Client: The target is the DUF5659 domain-containing protein from Lachnospiraceae, with this sequence: MVSSNITGKKYDPASVAYIANIKQSYLYLRNNANLLDILYTNTKSGSLVFVFEKNDQLKELYELWNRHELV
My starting binder is a nanobody, numbered sequentially along the chain: QVQLQESGGGLVQAGGSLRLSCAASGTDSSSHRTGWYRQAPGKQREWVAGILTEGVTQYADFVKGRFTISRDNAKNTVFLQMNSLKPEDTAVYYCNRTTVNPVDWDTPWGKGTQVTVSS

Here is the predicted structure of the unmutated complex.
């Protein structure tokens, strides 16, 4: 289990989704996806990676996102 | 299409060291997270360490600086350097990979590599 210093939650890193797309992450959060962690990359871009629980809810959001229907 | 192969396990006395390798076959240019996991008989599989392609590393609390995860220059192989080994580190060690942005709903496990630490 990983323990997040951001959310205080514990999670299995083999059972989560890693999302670096900021719009996708925002829309997931707006639709109540379970945020487990945020990782800061140490690359020159300084990007964030959002960590979400993989569950049936996220699968539906993922499908809506891919169809350009997630609002 | 990316397949992972664990190697480098063996028998070692307590206090010893081993270096595990997680070699990727096939082509993979995507951003991803590679993790090491272990499973002892009768126990649940537990996460040990992880590394993003961007170089961010994470470790389980029980590691406490004894293990180091790294990537090689070719970026096709992830290593776990295991120092100060204890009998409780005895387990089958697995590596696994998860992509960033396309969600990977299927995370198959390999056969692993056995690590045995004798007292």
């Amino acid at each position: 289990m990983v323990s997040s210093n951001i959310t205080g939650k514990k999670y299995d890193p083999a059972s989560v989704a890693y999302i670096a797309n900021i719009k996708q992450s925002y829309l997931y959060l707006r639709n109540n996806a379970n945020l487990l962690d945020i990782l800061y990359t140490n690359t020159k871009s300084g990007s964030l990676v959002f960590v979400f629980e993989k569950n049936d809810q996220l699968k539906e959001l993922y499908e809506l996102w891919n169809r350009h229907e997630l609002v | 299409q990316v397949q992972l192969q664990e190697s480098g396990g063996g028998l070692v006395q307590a206090g010893g060291s081993l270096r595990l390798s997680c070699a990727a076959s096939g082509t993979d240019s995507s951003s991803h997270r590679t993790g090491w996991y272990r499973q002892a008989p009768g126990k649940q599989r537990e996460w040990v360490a992880g590394i993003l392609t961007e170089g961010v590393t994470q470790y389980a609390d029980f590691v406490k600086g004894r293990f180091t995860i790294s990537r090689d220059n070719a970026k096709n192989t992830v290593f776990l350097q295991m120092n100060s080994l204890k009998p409780e580190d005895t387990a089958v060690y697995y590596c696994n990979r998860t992509t960033v942005n396309p969600v990977d709903w299927d995370t198959p496990w390999g056969k692993g590599t056995q690590v045995t630490v004798s007292s």

Consultant: Structures and outcomes alike are computed here; a verdict on binding reflects how good the interface is predicted to be, and no experiment stands behind it.

Client: Trial 1 pairs two substitutions in CDR3, V100I and P102S. Val100 packs against the target's Tyr18 and Ala20, while Pro102 only grazes the target's Tyr62. Do V100I and P102S together bring about stronger binding than the parent's?

Consultant: Yes, stronger binding is predicted, and the double variant becomes the new parent. Ile100 keeps the contacts with Tyr18 and Ala20, and Ser102 now hydrogen-bonds to Tyr62. Nearby, the backbone of the binder's Asn101 gains a hydrogen bond to the target's Gln24. A polar serine probably suits the tyrosine's hydroxyl better than proline does, but the pair arrives together, so neither substitution can claim the gain.

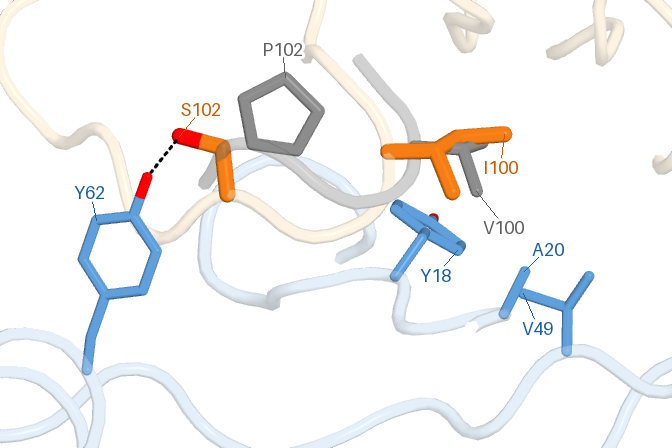
V100I and P102S with the target's Tyr18, Ala20, Val49 and Tyr62; the old side chains are gray, the new ones orange and the target's residues blue. Only one of the repeated predictions is pictured each time, with dashes for its possible hydrogen bonds; some don't hold up in repeat predictions, and the text doesn't count them.

Client: Trial 2 is V103R, also in CDR3. Val103 packs on the target's Leu58, Lys59 and Tyr62. Would ordering V103R give me a better binder than I have now?

Consultant: No, a worse binder is predicted, so the parent stays. Arg103 loses that side-chain packing and keeps only a hydrogen bond from its backbone to Tyr62. Ser102's hydrogen bond to Tyr62 goes too. A likely reason is charge: arginine brings a positive group to a patch that already holds a lysine.

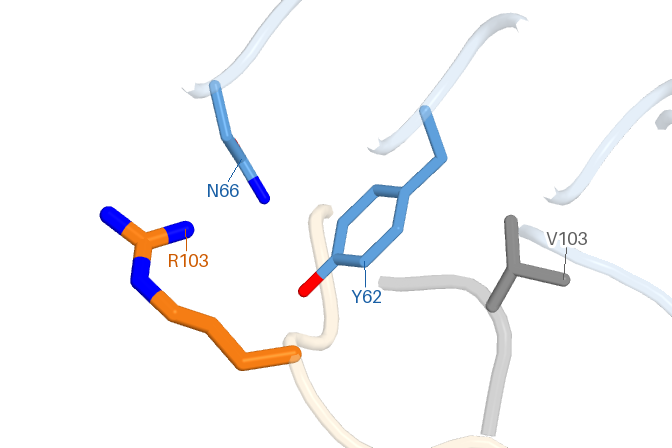
V103R, with the old binder laid onto the new pose, beside the target's Tyr62 and Asn66.

Client: Trial 3 moves to CDR2 with Q58E. Gln58 hydrogen-bonds to the target's Tyr11 and packs on its Leu39. So if I introduce Q58E, does binding go down?

Consultant: No, it is predicted to hold steady, and the parent is kept. Glu58 still packs on Leu39 but gives up the hydrogen bond to Tyr11, and its negative charge sits close to the target's Asp37. That like-charge pairing looks unhelpful, yet the predicted cost is negligible.

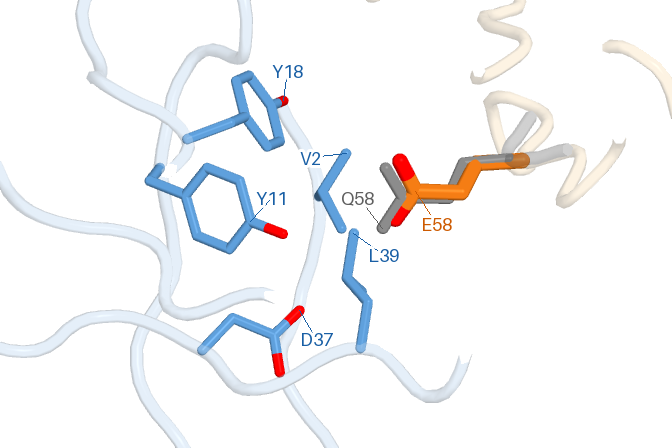
Q58E with the target's Val2, Tyr11, Tyr18, Asp37 and Leu39.

Client: Trial 4 is N101T in CDR3. Asn101 pairs backbone to backbone with the target's Tyr18, its side chain hydrogen-bonds to the backbone of Ala20 and Asn21, and its own backbone reaches Gln24. Does the N101T variant weaken or strengthen the association of the binder with the target?

Consultant: It weakens it by a large margin, according to the prediction, and the parent stands. The model cannot settle on a reliable placement for this variant, so there are no new contacts to read. Threonine is polar but lacks asparagine's amide, which probably matters for holding the target's backbone.

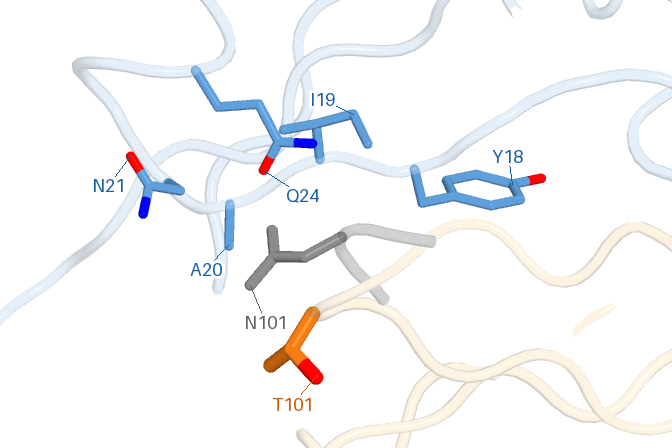
N101T with the target's Tyr18, Ile19, Ala20, Asn21 and Gln24.

Client: Trial 5 is I100T. Ile100 packs on the target's Tyr18 and Ala20. Is the I100T variant a stronger binder?

Consultant: No, it is predicted to be a weaker one, and the parent remains. Thr100 still touches Tyr18 but loses Ala20. Threonine is smaller and more polar than isoleucine, so it likely offers less greasy surface to these two residues.

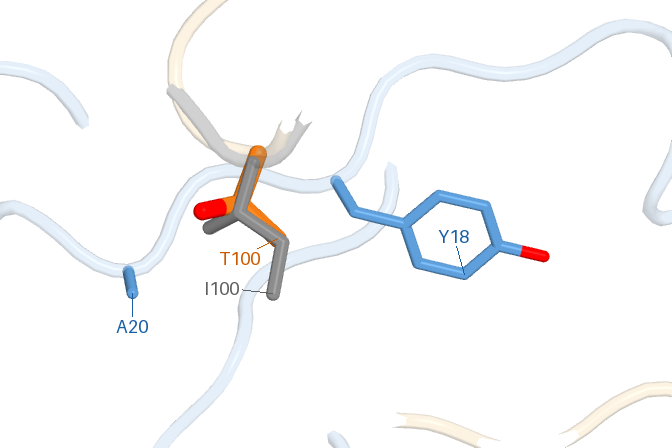
I100T with the target's Tyr18 and Ala20.

Client: Trial 6 is R33M in CDR1. Arg33 both packs on the target's Tyr18 and hydrogen-bonds to it. I'm deciding whether to order the R33M variant. Does it bind the target better or worse than the parent?

Consultant: Better; binding is predicted to improve, and R33M is carried forward. Met33 keeps the packing on Tyr18 without the hydrogen bond. Elsewhere, the binder's Gln58 gains a hydrogen bond to Tyr18, and its framework Asp61 gains one to the target's Ser3. An uncharged, hydrophobic side chain may simply be a more comfortable neighbor for the tyrosine ring.

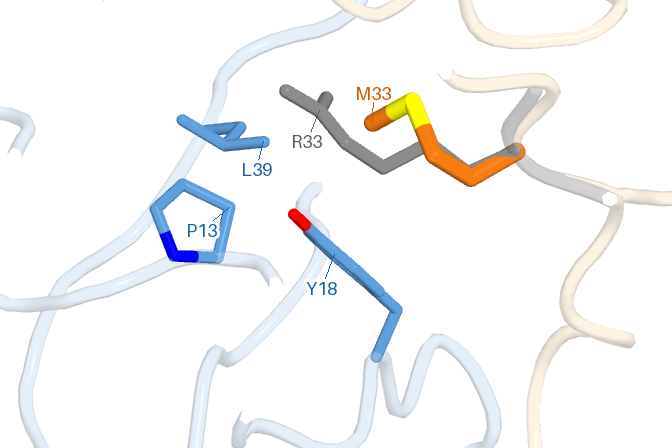
R33M with the target's Pro13, Tyr18 and Leu39.

Client: Trial 7 returns to position 101 with N101V. Asn101 has the same hydrogen bonds as before, to Tyr18, Ala20, Asn21 and Gln24 of the target. Does N101V bring about stronger binding than the parent's?

Consultant: No, binding is predicted to weaken greatly, and the parent is unchanged. Again the model finds no dependable pose. Valine's side chain cannot hydrogen-bond at all, so it cannot replace asparagine's links to the backbone of Ala20 and Asn21.

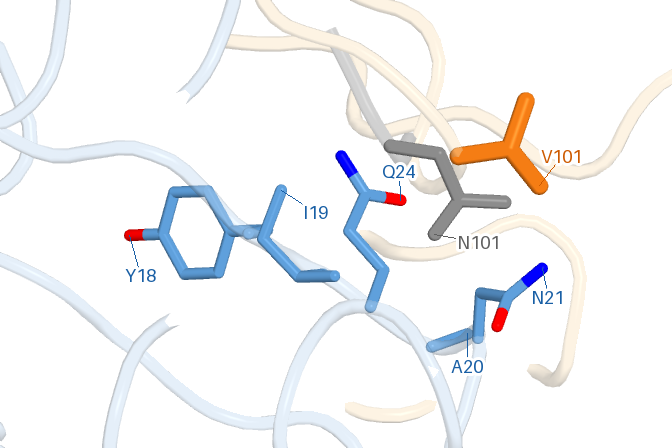
N101V with the target's Tyr18, Ile19, Ala20, Asn21 and Gln24.

Client: Trial 8 is V103W. In the current parent, Val103 packs on the target's Lys54, Leu58, Lys59 and Tyr62. Would ordering V103W give me a better binder than I have now?

Consultant: No, a worse binder is expected, and the parent stays. Trp103 keeps all four contacts and adds the target's Asn55, while the binder's framework Tyr37 loses its packing on the target's Ala14. More contact does not mean a better prediction here; tryptophan's bulk may be poorly accommodated.

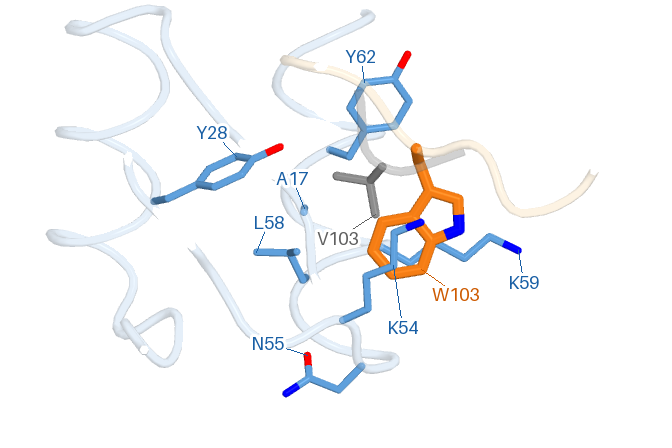
V103W with the target's Ala17, Tyr28, Lys54, Asn55, Leu58, Lys59 and Tyr62.

Client: Trial 9 combines N101Q and S102Y. Asn101 holds its hydrogen bonds to Tyr18, Ala20, Asn21 and Gln24, and Ser102 has one to Tyr62, all on the target. So if I introduce N101Q and S102Y, does binding go down?

Consultant: Yes, it is predicted to drop a long way, and the parent is retained. Gln101 preserves most of the bonding and reaches Gln24 through its side chain instead of its backbone. Tyr102, however, makes only slight contact with Tyr62 and loses the hydrogen bond. Both new side chains are larger, which may strain this stretch, but the trial cannot say which one does the damage.

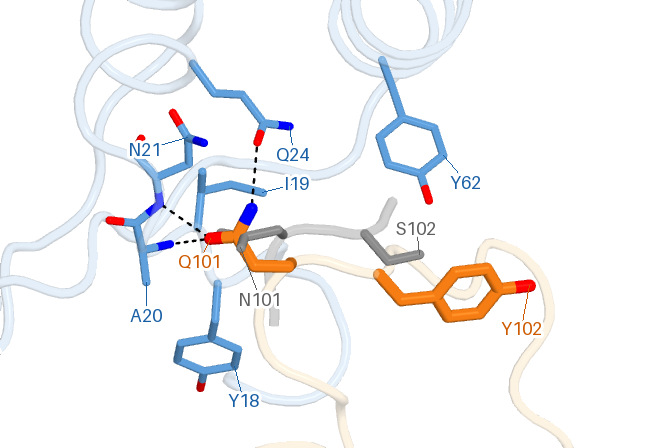
N101Q and S102Y with the target's Tyr18, Ile19, Ala20, Asn21, Gln24 and Tyr62.

Client: Trial 10 is V103G, which strips away the side chain that packs on the target's Lys54, Leu58, Lys59 and Tyr62. Does the V103G variant weaken or strengthen the association of the binder with the target?

Consultant: It weakens it, the model predicts, so the parent holds. Gly103 has only a glancing contact with Tyr62, and Ser102's hydrogen bond to that tyrosine disappears. With no side chain, glycine has nothing to pack with, the likely cause.

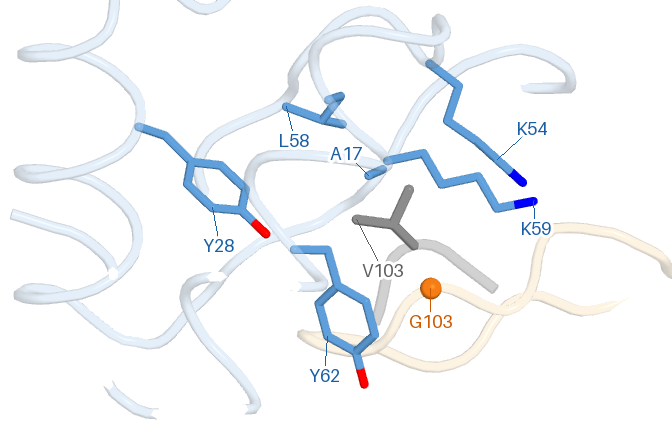
V103G with the target's Ala17, Tyr28, Lys54, Leu58, Lys59 and Tyr62.

Client: Trial 11 is V103F, at the same position and with the same four target contacts at stake. Is the V103F variant a stronger binder?

Consultant: No, a weaker binder is predicted, and the parent stays. Phe103 retains all four packing partners and even gains a hydrogen bond from its backbone to the target's Lys54. The contacts therefore don't explain the loss; as with tryptophan, size is a plausible suspect.

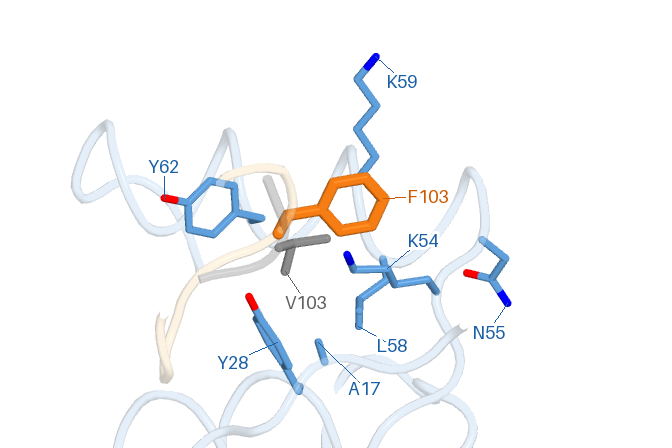
V103F with the target's Ala17, Tyr28, Lys54, Asn55, Leu58, Lys59 and Tyr62.

Client: Trial 12 is S102P, which puts proline back where Ser102 hydrogen-bonds to the target's Tyr62. I'm deciding whether to order the S102P variant. Does it bind better or worse than the parent?

Consultant: Worse; binding is predicted to drop sharply, and serine stays in the parent. Pro102 merely brushes Tyr18, Ile19 and Tyr62 of the target. In CDR2, Gln58 also loses its hydrogen bond to Tyr18. Proline's side chain cannot hydrogen-bond, which probably accounts for part of the loss.

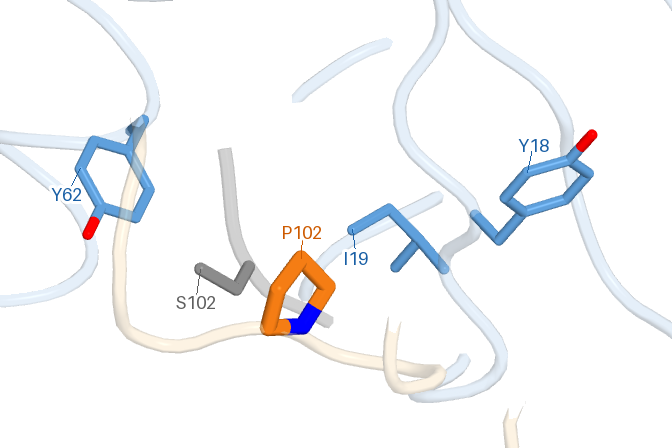
S102P with the target's Tyr18, Ile19 and Tyr62.

Client: Trial 13 is D104L in CDR3. Asp104 has only slight contact with the target's Lys54 and Tyr62. Does D104L bring about stronger binding than the parent's?

Consultant: No; predicted binding matches the parent's, and Asp104 is kept. Leu104 packs on Tyr62, a sensible hydrophobic contact, but any benefit may be offset by losing a negative charge near a lysine.

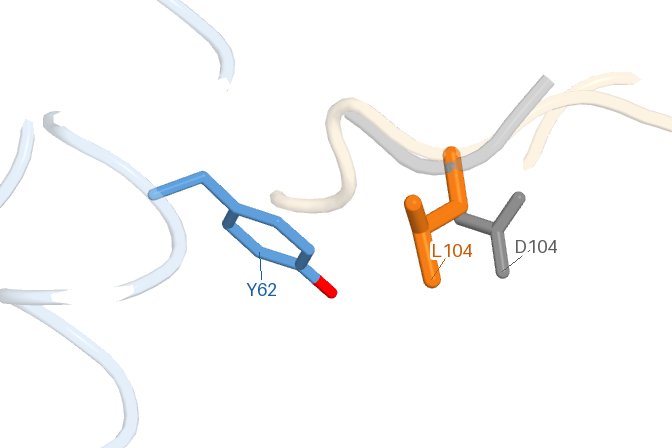
D104L with the target's Tyr62.

Client: Trial 14 combines I100V and S102P. Ile100 packs on the target's Tyr18, and Ser102 hydrogen-bonds to its Tyr62. Would ordering I100V with S102P give me a better binder than I have now?

Consultant: No, a much worse binder is predicted, and the parent is unchanged. Val100 touches both Tyr18 and Ala20, but Pro102 again loses the hydrogen bond to Tyr62. Proline alone is already predicted to be very costly in trial 12, so it could account for this result; valine's own share stays unknown.

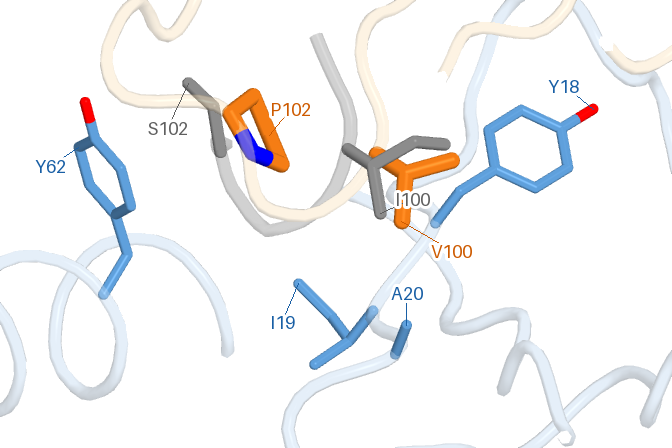
I100V and S102P with the target's Tyr18, Ile19, Ala20 and Tyr62.

Client: Trial 15 is I100W, replacing the isoleucine that packs on the target's Tyr18. So if I introduce I100W, does binding go down?

Consultant: Yes, a large drop is predicted, and Ile100 stays. Trp100 reaches Tyr18, Ala20 and Val49 of the target, yet Gln58 loses its hydrogen bonds to Tyr11 and Tyr18 and its packing on Leu39. The bulky ring system probably disturbs the neighboring CDR2 contacts.

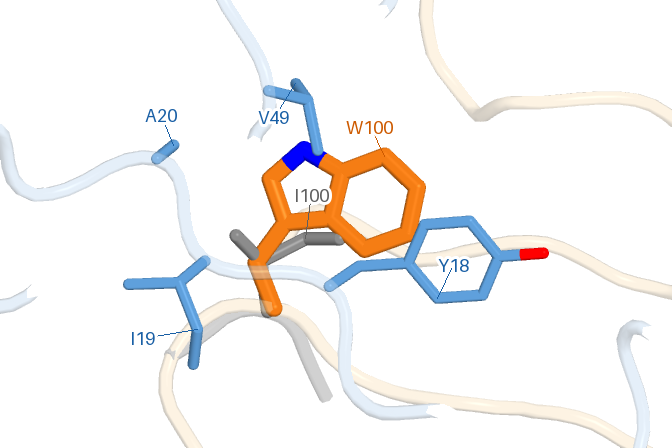
I100W with the target's Tyr18, Ile19, Ala20 and Val49.

Client: Trial 16 combines N101I and W105D in CDR3. Asn101 carries its usual hydrogen bonds to the target, and Trp105 packs on the target's Ala14 and Lys54. Does the N101I and W105D variant weaken or strengthen the association of the binder with the target?

Consultant: It weakens it greatly, by prediction, and the parent stays. Ile101 loses every one of those hydrogen bonds and only skims Lys54, Lys59 and Tyr62, while Asp105 has no lasting contact with the target. Isoleucine's nonpolar side chain cannot do asparagine's job, but this trial alone cannot divide the blame.

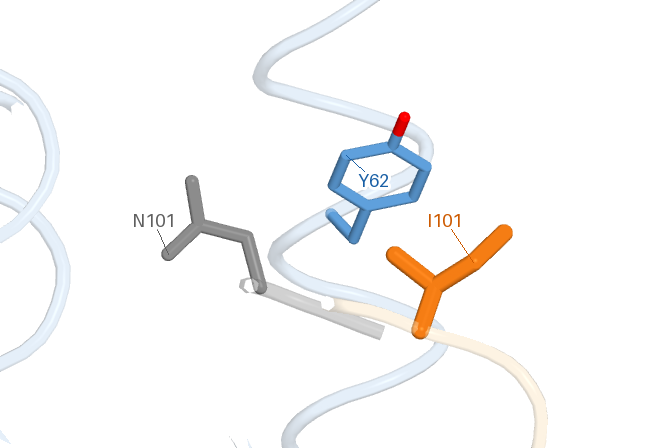
N101I, with the old binder laid onto the new pose, beside the target's Tyr62.

Client: Trial 17 is W105D by itself. Trp105 packs on the target's Ala14 and Lys54. Is the W105D variant a stronger binder?

Consultant: Yes, a stronger one is predicted, and it becomes the new parent. Asp105 makes no steady contact with the target, while the binder's Val56 gains packing on Leu39. The contacts don't really explain the improvement; an acid's general attraction to nearby lysines is only a possibility. The result also points to N101I as the source of the loss in trial 16.

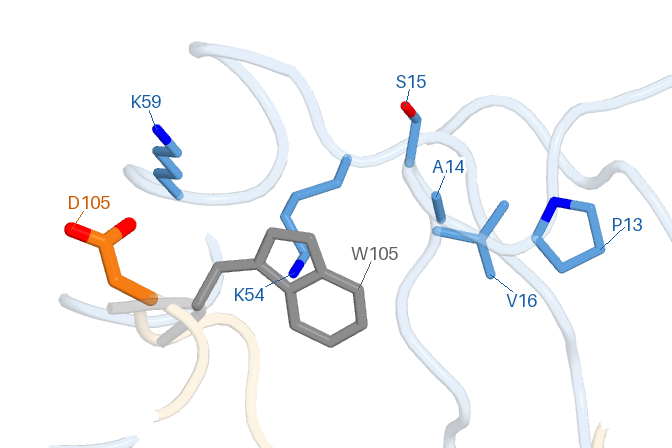
W105D with the target's Pro13, Ala14, Ser15, Val16, Lys54 and Lys59.

Client: Which design is the overall best, then?

Consultant: The trial 17 parent, which carries R33M, V100I, P102S and W105D. It is predicted to bind far better than the starting nanobody, with a confidently modelled interface: QVQLQESGGGLVQAGGSLRLSCAASGTDSSSHMTGWYRQAPGKQREWVAGILTEGVTQYADFVKGRFTISRDNAKNTVFLQMNSLKPEDTAVYYCNRTTINSVDDDTPWGKGTQVTVSS

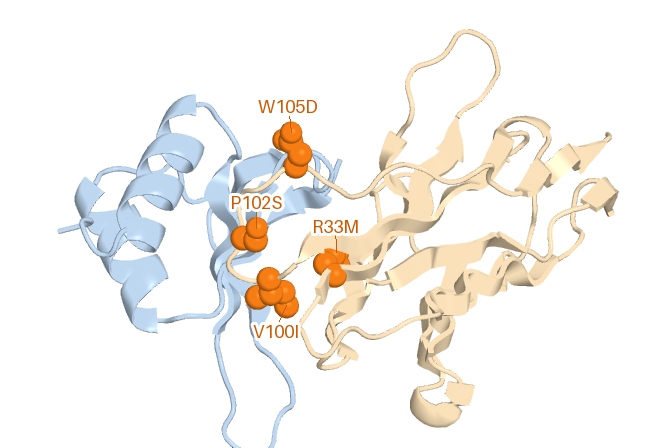
The whole final complex, with the target pale blue, the binder pale orange and the side chains that differ from the start as orange spheres.

Client: What does this target want from a binder?

Consultant: Above all, the predictions favor asparagine at 101, whose side chain holds the backbone of the target's Ala20 and Asn21 while its own backbone bonds to Tyr18 and Gln24. Threonine and valine are each predicted to be far worse, and glutamine and isoleucine fail in combinations. Next door, 102 favors a small polar serine for Tyr62; avoid proline, and treat tyrosine as unproven, since it was tried only alongside N101Q.

Position 100 favors isoleucine against Tyr18 and Ala20. Threonine gives up packing and tryptophan is too disruptive, while valine has no clean comparison. Position 103 favors valine against Lys54, Leu58, Lys59 and Tyr62: arginine, glycine, phenylalanine and tryptophan all come out worse, so avoid added positive charge, a missing side chain or large aromatics.

At 33, methionine is preferred to arginine beside Tyr18. At 105, aspartate is preferred to tryptophan, for reasons the contacts leave open. Positions 58 and 104 look tolerant, as Q58E and D104L change little. The broader lesson is that extra contact is no guarantee: the predictions reward side chains that fit and keep the hydrogen bonds around them.